The target is a heme-binding protein from Sulfolobaceae: MNILNKLGISDELADMLINEAVRKAKELGVNVSIAIVDEGGELKAFKRMDGAPILTIQIAIDKSWTAVSFGIPTHEWYNILKDNPSLAMGFPKIPRLIIFGGGFPIIYKEQVIGGIGVSGASAEQDMEIAKSALKRLES

The starting design is a 93-residue minibinder: SNLQEMLNVLIEYYEEKKGQMSKSTVILMKLLIRFYKRLLRHIHRYSNRELLRIINGMYPIVVFLLGKEAEAKFKKYYEALAKEMEEKVRAEQ

Predicted structure:
């Protein structure tokens, strides 16, 4: 019997990331949903700030899923697809795929251990909130 | 499995042709290979309906990037997997 050892994000770390994201969202004066998924893309932790629209729930979850599934921030898809319009038209039909900003892989020791997704503000603000949370891993 | 064989086709094609690919195509191939590796590793996390929709959505993207010989190999395994999943989805209703 073979046993695989995979690194995954703990619930304590997921809570810390959400708390920092909320702090940054309040600093920016916006209300967002924040989703943390594990290495397999399953929801680990979630928060919808009061005032964040219901539609932001699934978008935040899907941004985090997209980021962990491909291992790149969701905003990088624009640069990858912009020179191939046929692919750009086809890619959004992939279920759950989000190709605009606000999703980031959570990386520890060069391994993707989960994903974070933020939705509810501008794409730039969603990205800034996610980046702020991820900086806590560097401290 | 048919999903494993689809992944094998992608890896073989990438390794054979990467020196002739544009920079953007190299990036796309690497991302697709990563996606299929993770899909295979976490397949138990998906319902049959979800898996079917994912492989159907990915198919035109992948074959757009493949040469004719690799496309034919990939299509063979894709069709087998899609048929298997369609039968399972039908049985669930």

The site on the target combines a largely helical, hydrophobic surface, including Trp65, Phe70, Trp77, Leu87 and Phe91, with an acidic loop carrying Asp38 and Glu39. The binder meets it mainly through its second and third helices. All structures here are modelled, and all binding effects are computed from those models rather than measured. Each variant makes one edit to the current lead, the best design so far.

## Variant 1: glycine 57 to valine

Gly57, in the binder's third helix, only grazes the target's Ile94. Binding after the edit to valine is predicted to be weaker. The variant has no reliable placement on the target, so contacts cannot explain the result, though a branched side chain may be hard to fit where there was only a hydrogen.

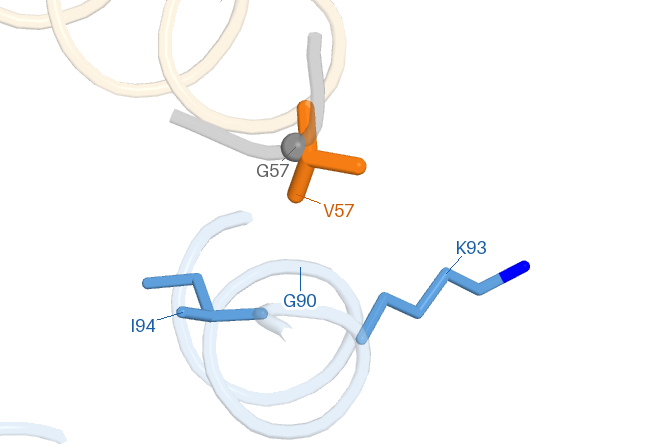
Glycine 57 to valine, with the old residue in gray, the new one in orange and the target's Gly90, Lys93 and Ile94 in blue. Throughout, dashed lines are the polar contacts of just the one model drawn; the text counts only contacts that most of the models share.

## Variant 2: histidine 42 to glutamate

In the binder's second helix, His42 hydrogen-bonds to the target's Glu39 and rests against Gly40 beside it. Predicted affinity goes down with glutamate. How this variant docks is uncertain, but a negative charge facing the target's acidic loop would plausibly be repelled.

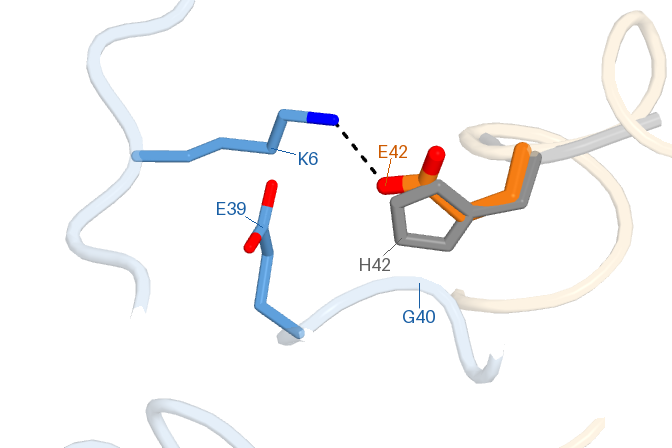
Histidine 42 to glutamate, with the target's Lys6, Glu39 and Gly40.

## Variant 3: methionine 58 to alanine

Met58 reaches from the binder's third helix to the target's Ile94. With alanine there, the prediction is that the binder may well hold the target less avidly. No dependable bound structure emerges. Alanine is probably too short to cover the hydrophobic surface that methionine reaches.

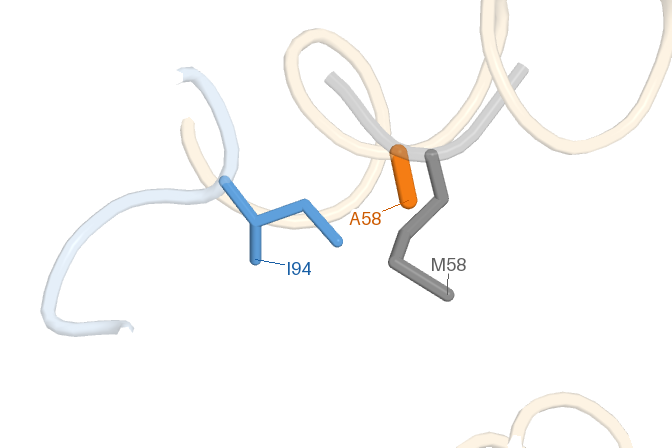
Methionine 58 to alanine, beside the target's Ile94.

## Variant 4: phenylalanine 64 to glutamate

Further along the same binder helix, Phe64 lies against the target's Asn84, Ser86 and Leu87. With glutamate in its place, predicted binding is enhanced, and this variant becomes the current lead.

Glu64 keeps only the Leu87 contact. Elsewhere, the binder's Leu65 now meets that same leucine, and its Glu50 forms a salt bridge with the target's Arg96. Trading a bulky ring for a polar side chain at this partly polar edge may let the helix settle differently.

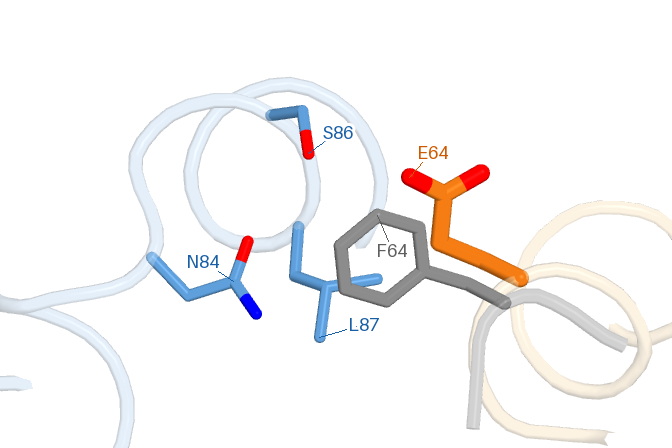
Phenylalanine 64 to glutamate, with the target's Asn84, Ser86 and Leu87.

## Variant 5: tyrosine 46 to leucine

Tyr46, in the loop after the binder's second helix, hydrogen-bonds to the target's Trp65. What leucine produces is weaker predicted binding. Leu46 finds no consistent partner, although the binder's His42 gains a contact with the target's Lys6. Leucine's side chain is shorter and cannot hydrogen-bond, so the lost link to Trp65 is the likely cost.

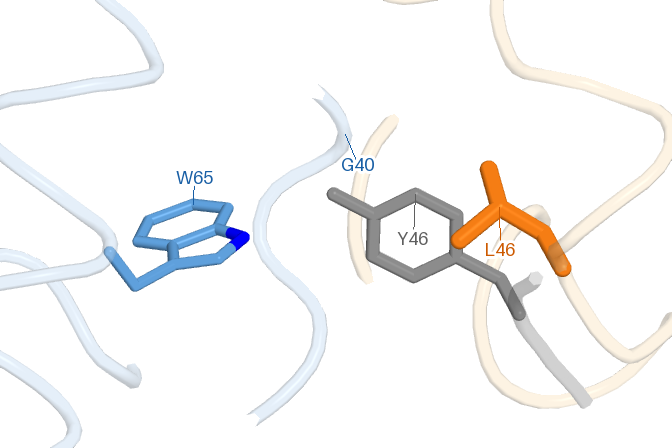
Tyrosine 46 to leucine, near the target's Gly40 and Trp65.

## Variant 6: glutamate 64 to valine

The current lead's Glu64 touches the target's Leu87. Binding after the edit to valine is computed to be weaker. Val64 still touches Leu87, but the binder's Leu65 no longer does, while its Arg45 picks up the target's Glu42. A short, nonpolar side chain may seat the helix less well at this edge.

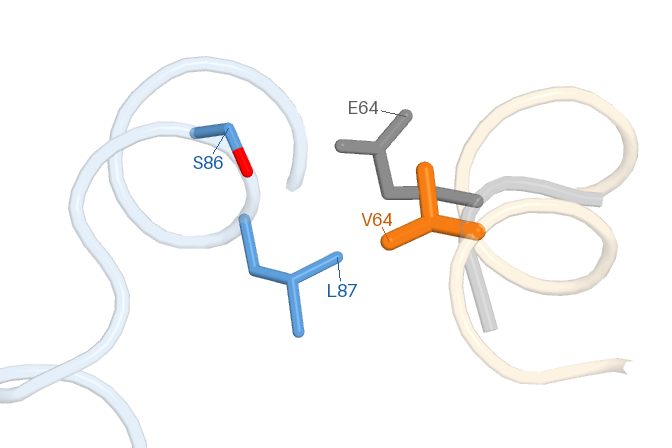
Glutamate 64 to valine, with the target's Ser86 and Leu87.

## Variant 7: arginine 34 to tyrosine

Arg34, in the binder's second helix, lies along the target's Phe70 and Gly71 and hydrogen-bonds to the Phe70 backbone. Predicted affinity drops sharply with tyrosine. The bound arrangement is unresolved, but a rigid ring probably cannot reproduce the long, flexible reach that brings arginine to the target's backbone.

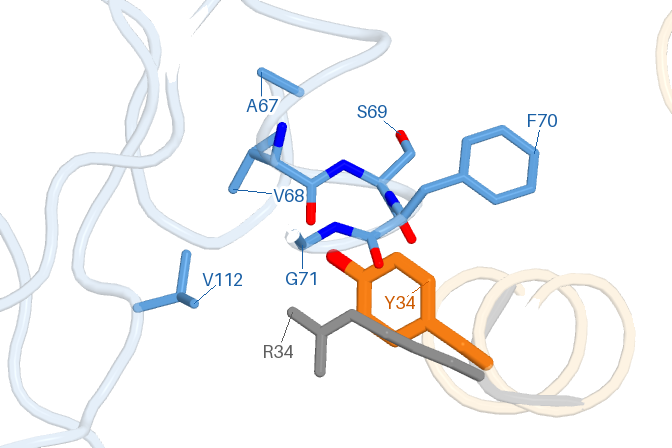
Arginine 34 to tyrosine, overlaid on the earlier design's pose, with target residues including Val68, Phe70 and Gly71.

## Variant 8: glutamate 64 to arginine

This edit reverses the charge of the binder's Glu64, which sits against the target's Leu87. With arginine, the binder is expected to bind less avidly. Arg64 keeps that contact and also touches and hydrogen-bonds to the target's Ser86, so the contacts do not explain the decline. Glutamate beats phenylalanine, valine and arginine here, which hints that negative charge matters.

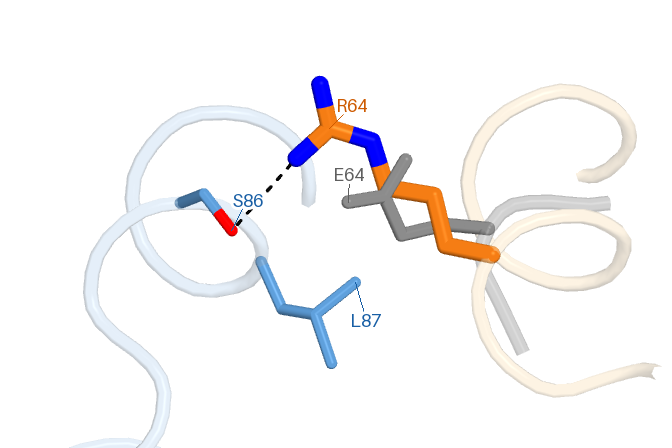
Glutamate 64 to arginine, with the target's Ser86 and Leu87.

## Variant 9: phenylalanine 35 to isoleucine

Phe35, in the binder's second helix, nestles among the target's Trp65, Ser69 and Phe70. With isoleucine substituted, modelled binding is greatly reduced. The variant cannot be placed with any certainty. Isoleucine is also hydrophobic, so the loss suggests that the size and flat face of the ring matter beside the target's aromatic residues.

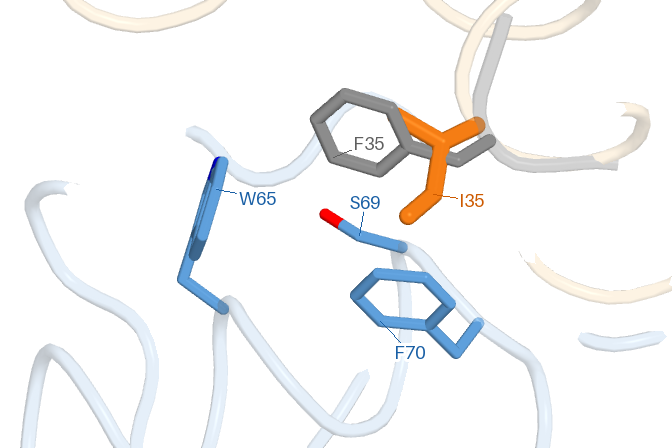
Phenylalanine 35 to isoleucine, overlaid on the earlier design's pose, with the target's Trp65, Ser69 and Phe70.

## Variant 10: phenylalanine 35 to glutamine

The same binder ring, next to the target's Trp65, Ser69 and Phe70, now gives way to a flexible, polar side chain. The edit produces far weaker predicted binding. Again there is no trustworthy structure to inspect, but an amide is likely a poor substitute for a broad nonpolar surface in this aromatic setting.

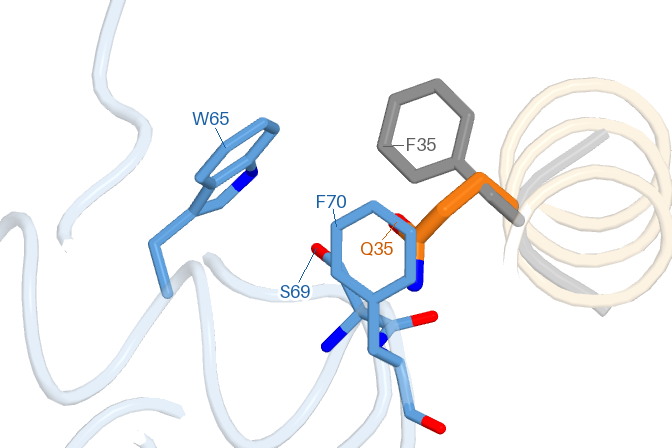
Phenylalanine 35 to glutamine, overlaid on the earlier design's pose, with the target's Trp65, Ser69 and Phe70.

## Variant 11: leucine 31 to tyrosine

One turn earlier in the helix, the binder's Leu31 sits against the target's Phe70, Ile72 and Trp77. Binding after the edit to tyrosine is predicted to be weaker. Tyr31 keeps those partners and adds the target's Ile80, so lost contact is not the explanation. The larger ring may crowd the patch, or its hydroxyl may sit poorly among nonpolar neighbors.

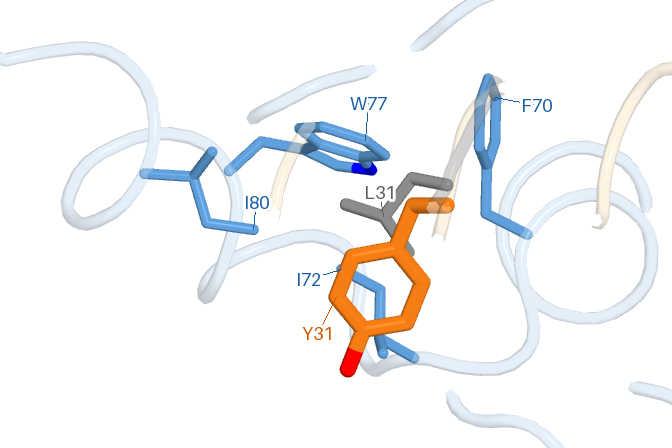
Leucine 31 to tyrosine, with the target's Phe70, Ile72, Trp77 and Ile80.

## Variant 12: isoleucine 61 to valine

In the current lead's third helix, Ile61 contacts the target's Leu87, Gly90, Phe91 and Ile94. Predicted affinity rises sharply with valine, and the edit is carried forward alongside Glu64.

Val61 gives up Ile94 but keeps the rest, and the binder's Leu32 now reaches the target's Phe91. Valine is just one carbon smaller, and that trim may let both binder helices fit more snugly around Phe91.

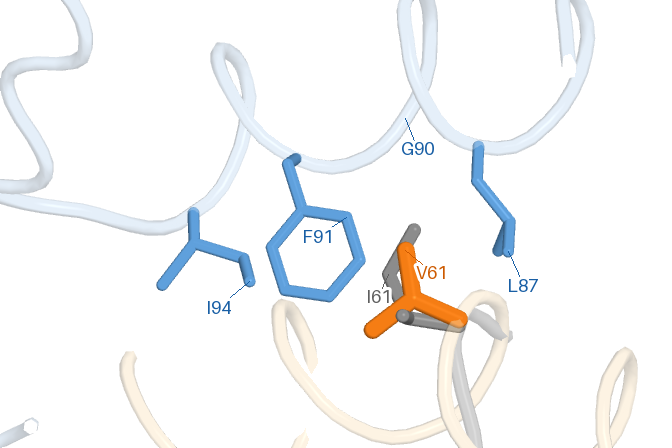
Isoleucine 61 to valine, with the target's Leu87, Gly90, Phe91 and Ile94.

## Variant 13: glycine 57 to asparagine

In the current lead, Gly57 lightly brushes the target's Ile94 and Pro95. With asparagine, the model suggests that the binder may well bind far less avidly. Asn57 makes fuller contact with both and with the target's Lys93. Since valine also loses here, a reasonable inference is that added bulk obstructs the helix's close approach to this target loop.

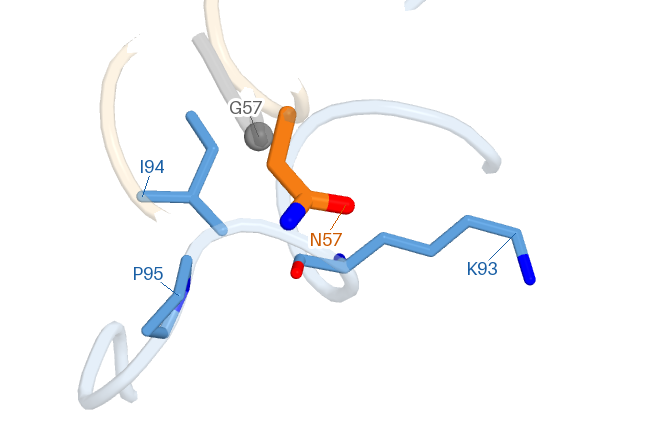
Glycine 57 to asparagine, with the target's Lys93, Ile94 and Pro95.

## Variant 14: arginine 38 to phenylalanine

Arg38, in the binder's second helix, touches the target's Val68 and Ser69 and hydrogen-bonds to the backbone of its Glu39. With phenylalanine in place, computed binding is enhanced, and this variant becomes the current lead.

Phe38 loses the hydrogen bond, keeps Val68 and Ser69, and adds the target's Gly40. The binder's Arg45 also gains a salt bridge with the target's Glu39. The ring probably covers these small residues well, leaving Arg45 to engage the acidic loop.

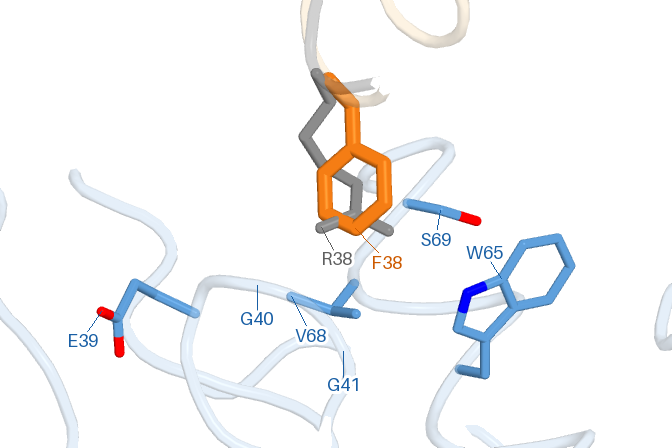
Arginine 38 to phenylalanine, with target residues including Glu39, Gly40, Val68 and Ser69.

## Variant 15: phenylalanine 35 to isoleucine

This edit returns in a binder that now carries Val61 and Phe38, with Phe35 still against the target's Trp65, Ser69 and Phe70. What it produces is far weaker predicted binding, with no convincing docked arrangement. The improvements elsewhere apparently do not relieve the need for this ring.

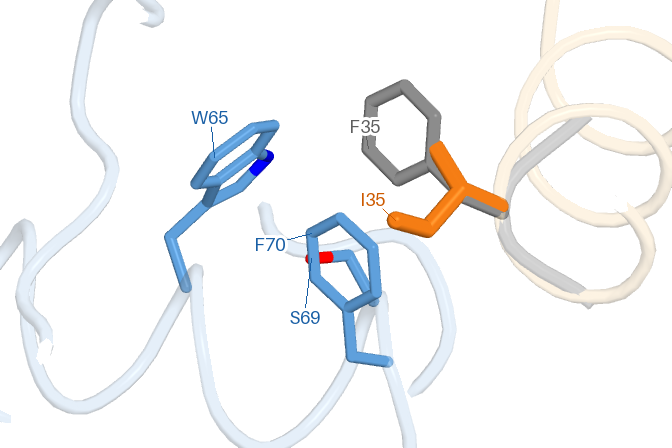
Phenylalanine 35 to isoleucine, overlaid on the earlier design's pose, beside the target's Trp65, Ser69 and Phe70.

## Variant 16: isoleucine 54 to lysine

Ile54, in the binder's third helix, makes only glancing contact with the target's Trp65 and Pro95. Binding after the edit to lysine is predicted to be much weaker. The variant's position on the target is unclear, and such light contacts do not explain so large a loss. Lysine might bury an unpaired charge or disturb the binder's own core.

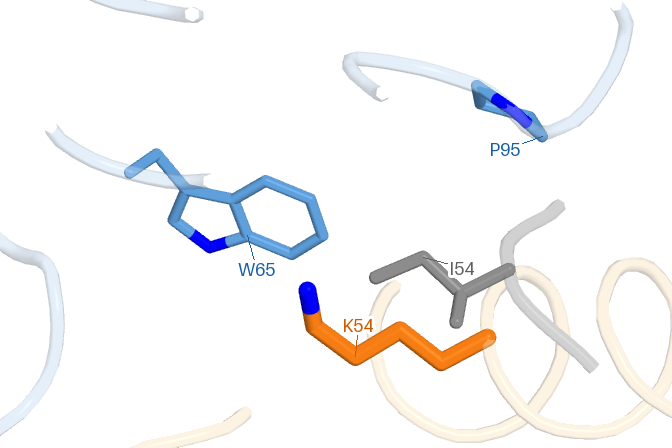
Isoleucine 54 to lysine, near the target's Trp65 and Pro95.

## Variant 17: leucine 31 to alanine

This edit shortens the binder's Leu31, which rests on the target's Phe70, Ile72 and Trp77. Predicted affinity falls steeply. Ala31 only skims Phe70 and Trp77, and the binder's Leu32 loses the target's Phe91, although its Arg34 gains the target's Val112. With both alanine and tyrosine trailing leucine, this patch seems to prefer a medium-sized hydrophobic side chain.

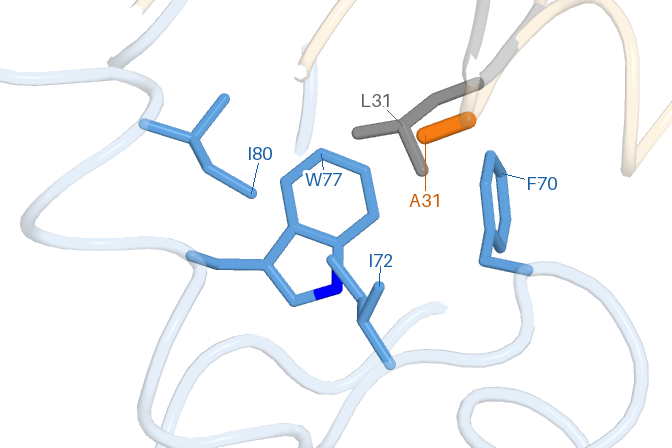
Leucine 31 to alanine, with the target's Phe70, Ile72, Trp77 and Ile80.

## The overall design

The best design is variant 14: SNLQEMLNVLIEYYEEKKGQMSKSTVILMKLLIRFYKFLLRHIHRYSNRELLRIINGMYPVVVELLGKEAEAKFKKYYEALAKEMEEKVRAEQ

It combines phenylalanine 64 to glutamate, isoleucine 61 to valine and arginine 38 to phenylalanine. Its predicted binding is far better than the starting design's, and its interface is modelled with confidence.

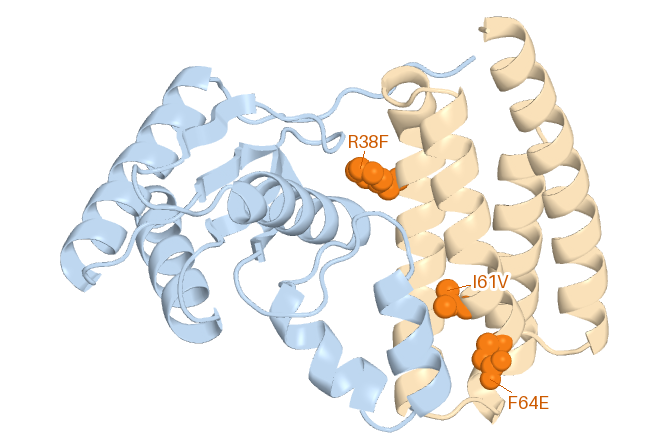
The final complex, with the target in pale blue, the binder in pale orange and the side chains that differ from the start as orange spheres.

## What this target wants

On the binder's second helix, the predictions favor a well-fitted hydrophobic stripe: leucine at 31 and phenylalanine at 35 against the target's aromatic patch, and phenylalanine at 38 over its Gly40, Val68 and Ser69. Around that stripe they favor polar partners, with the binder's Arg34 reaching the target's backbone, His42 its acidic loop and Tyr46 its Trp65. The binder's Arg45 pairs with the target's Asp38 and Glu39, though no variant tests it directly.

On the third helix, the predictions favor glycine at 57 and a compact valine at 61, hydrophobic isoleucine and methionine at 54 and 58, and glutamate at 64. They argue against removing the ring at 35, resizing 31, replacing arginine with tyrosine at 34, adding bulk at 57, or placing a negative charge at 42 or a positive one at 54. Larger side chains at 31, 57 and 64 can touch more of the target and still lower predicted binding, so fit appears to matter more than added contact.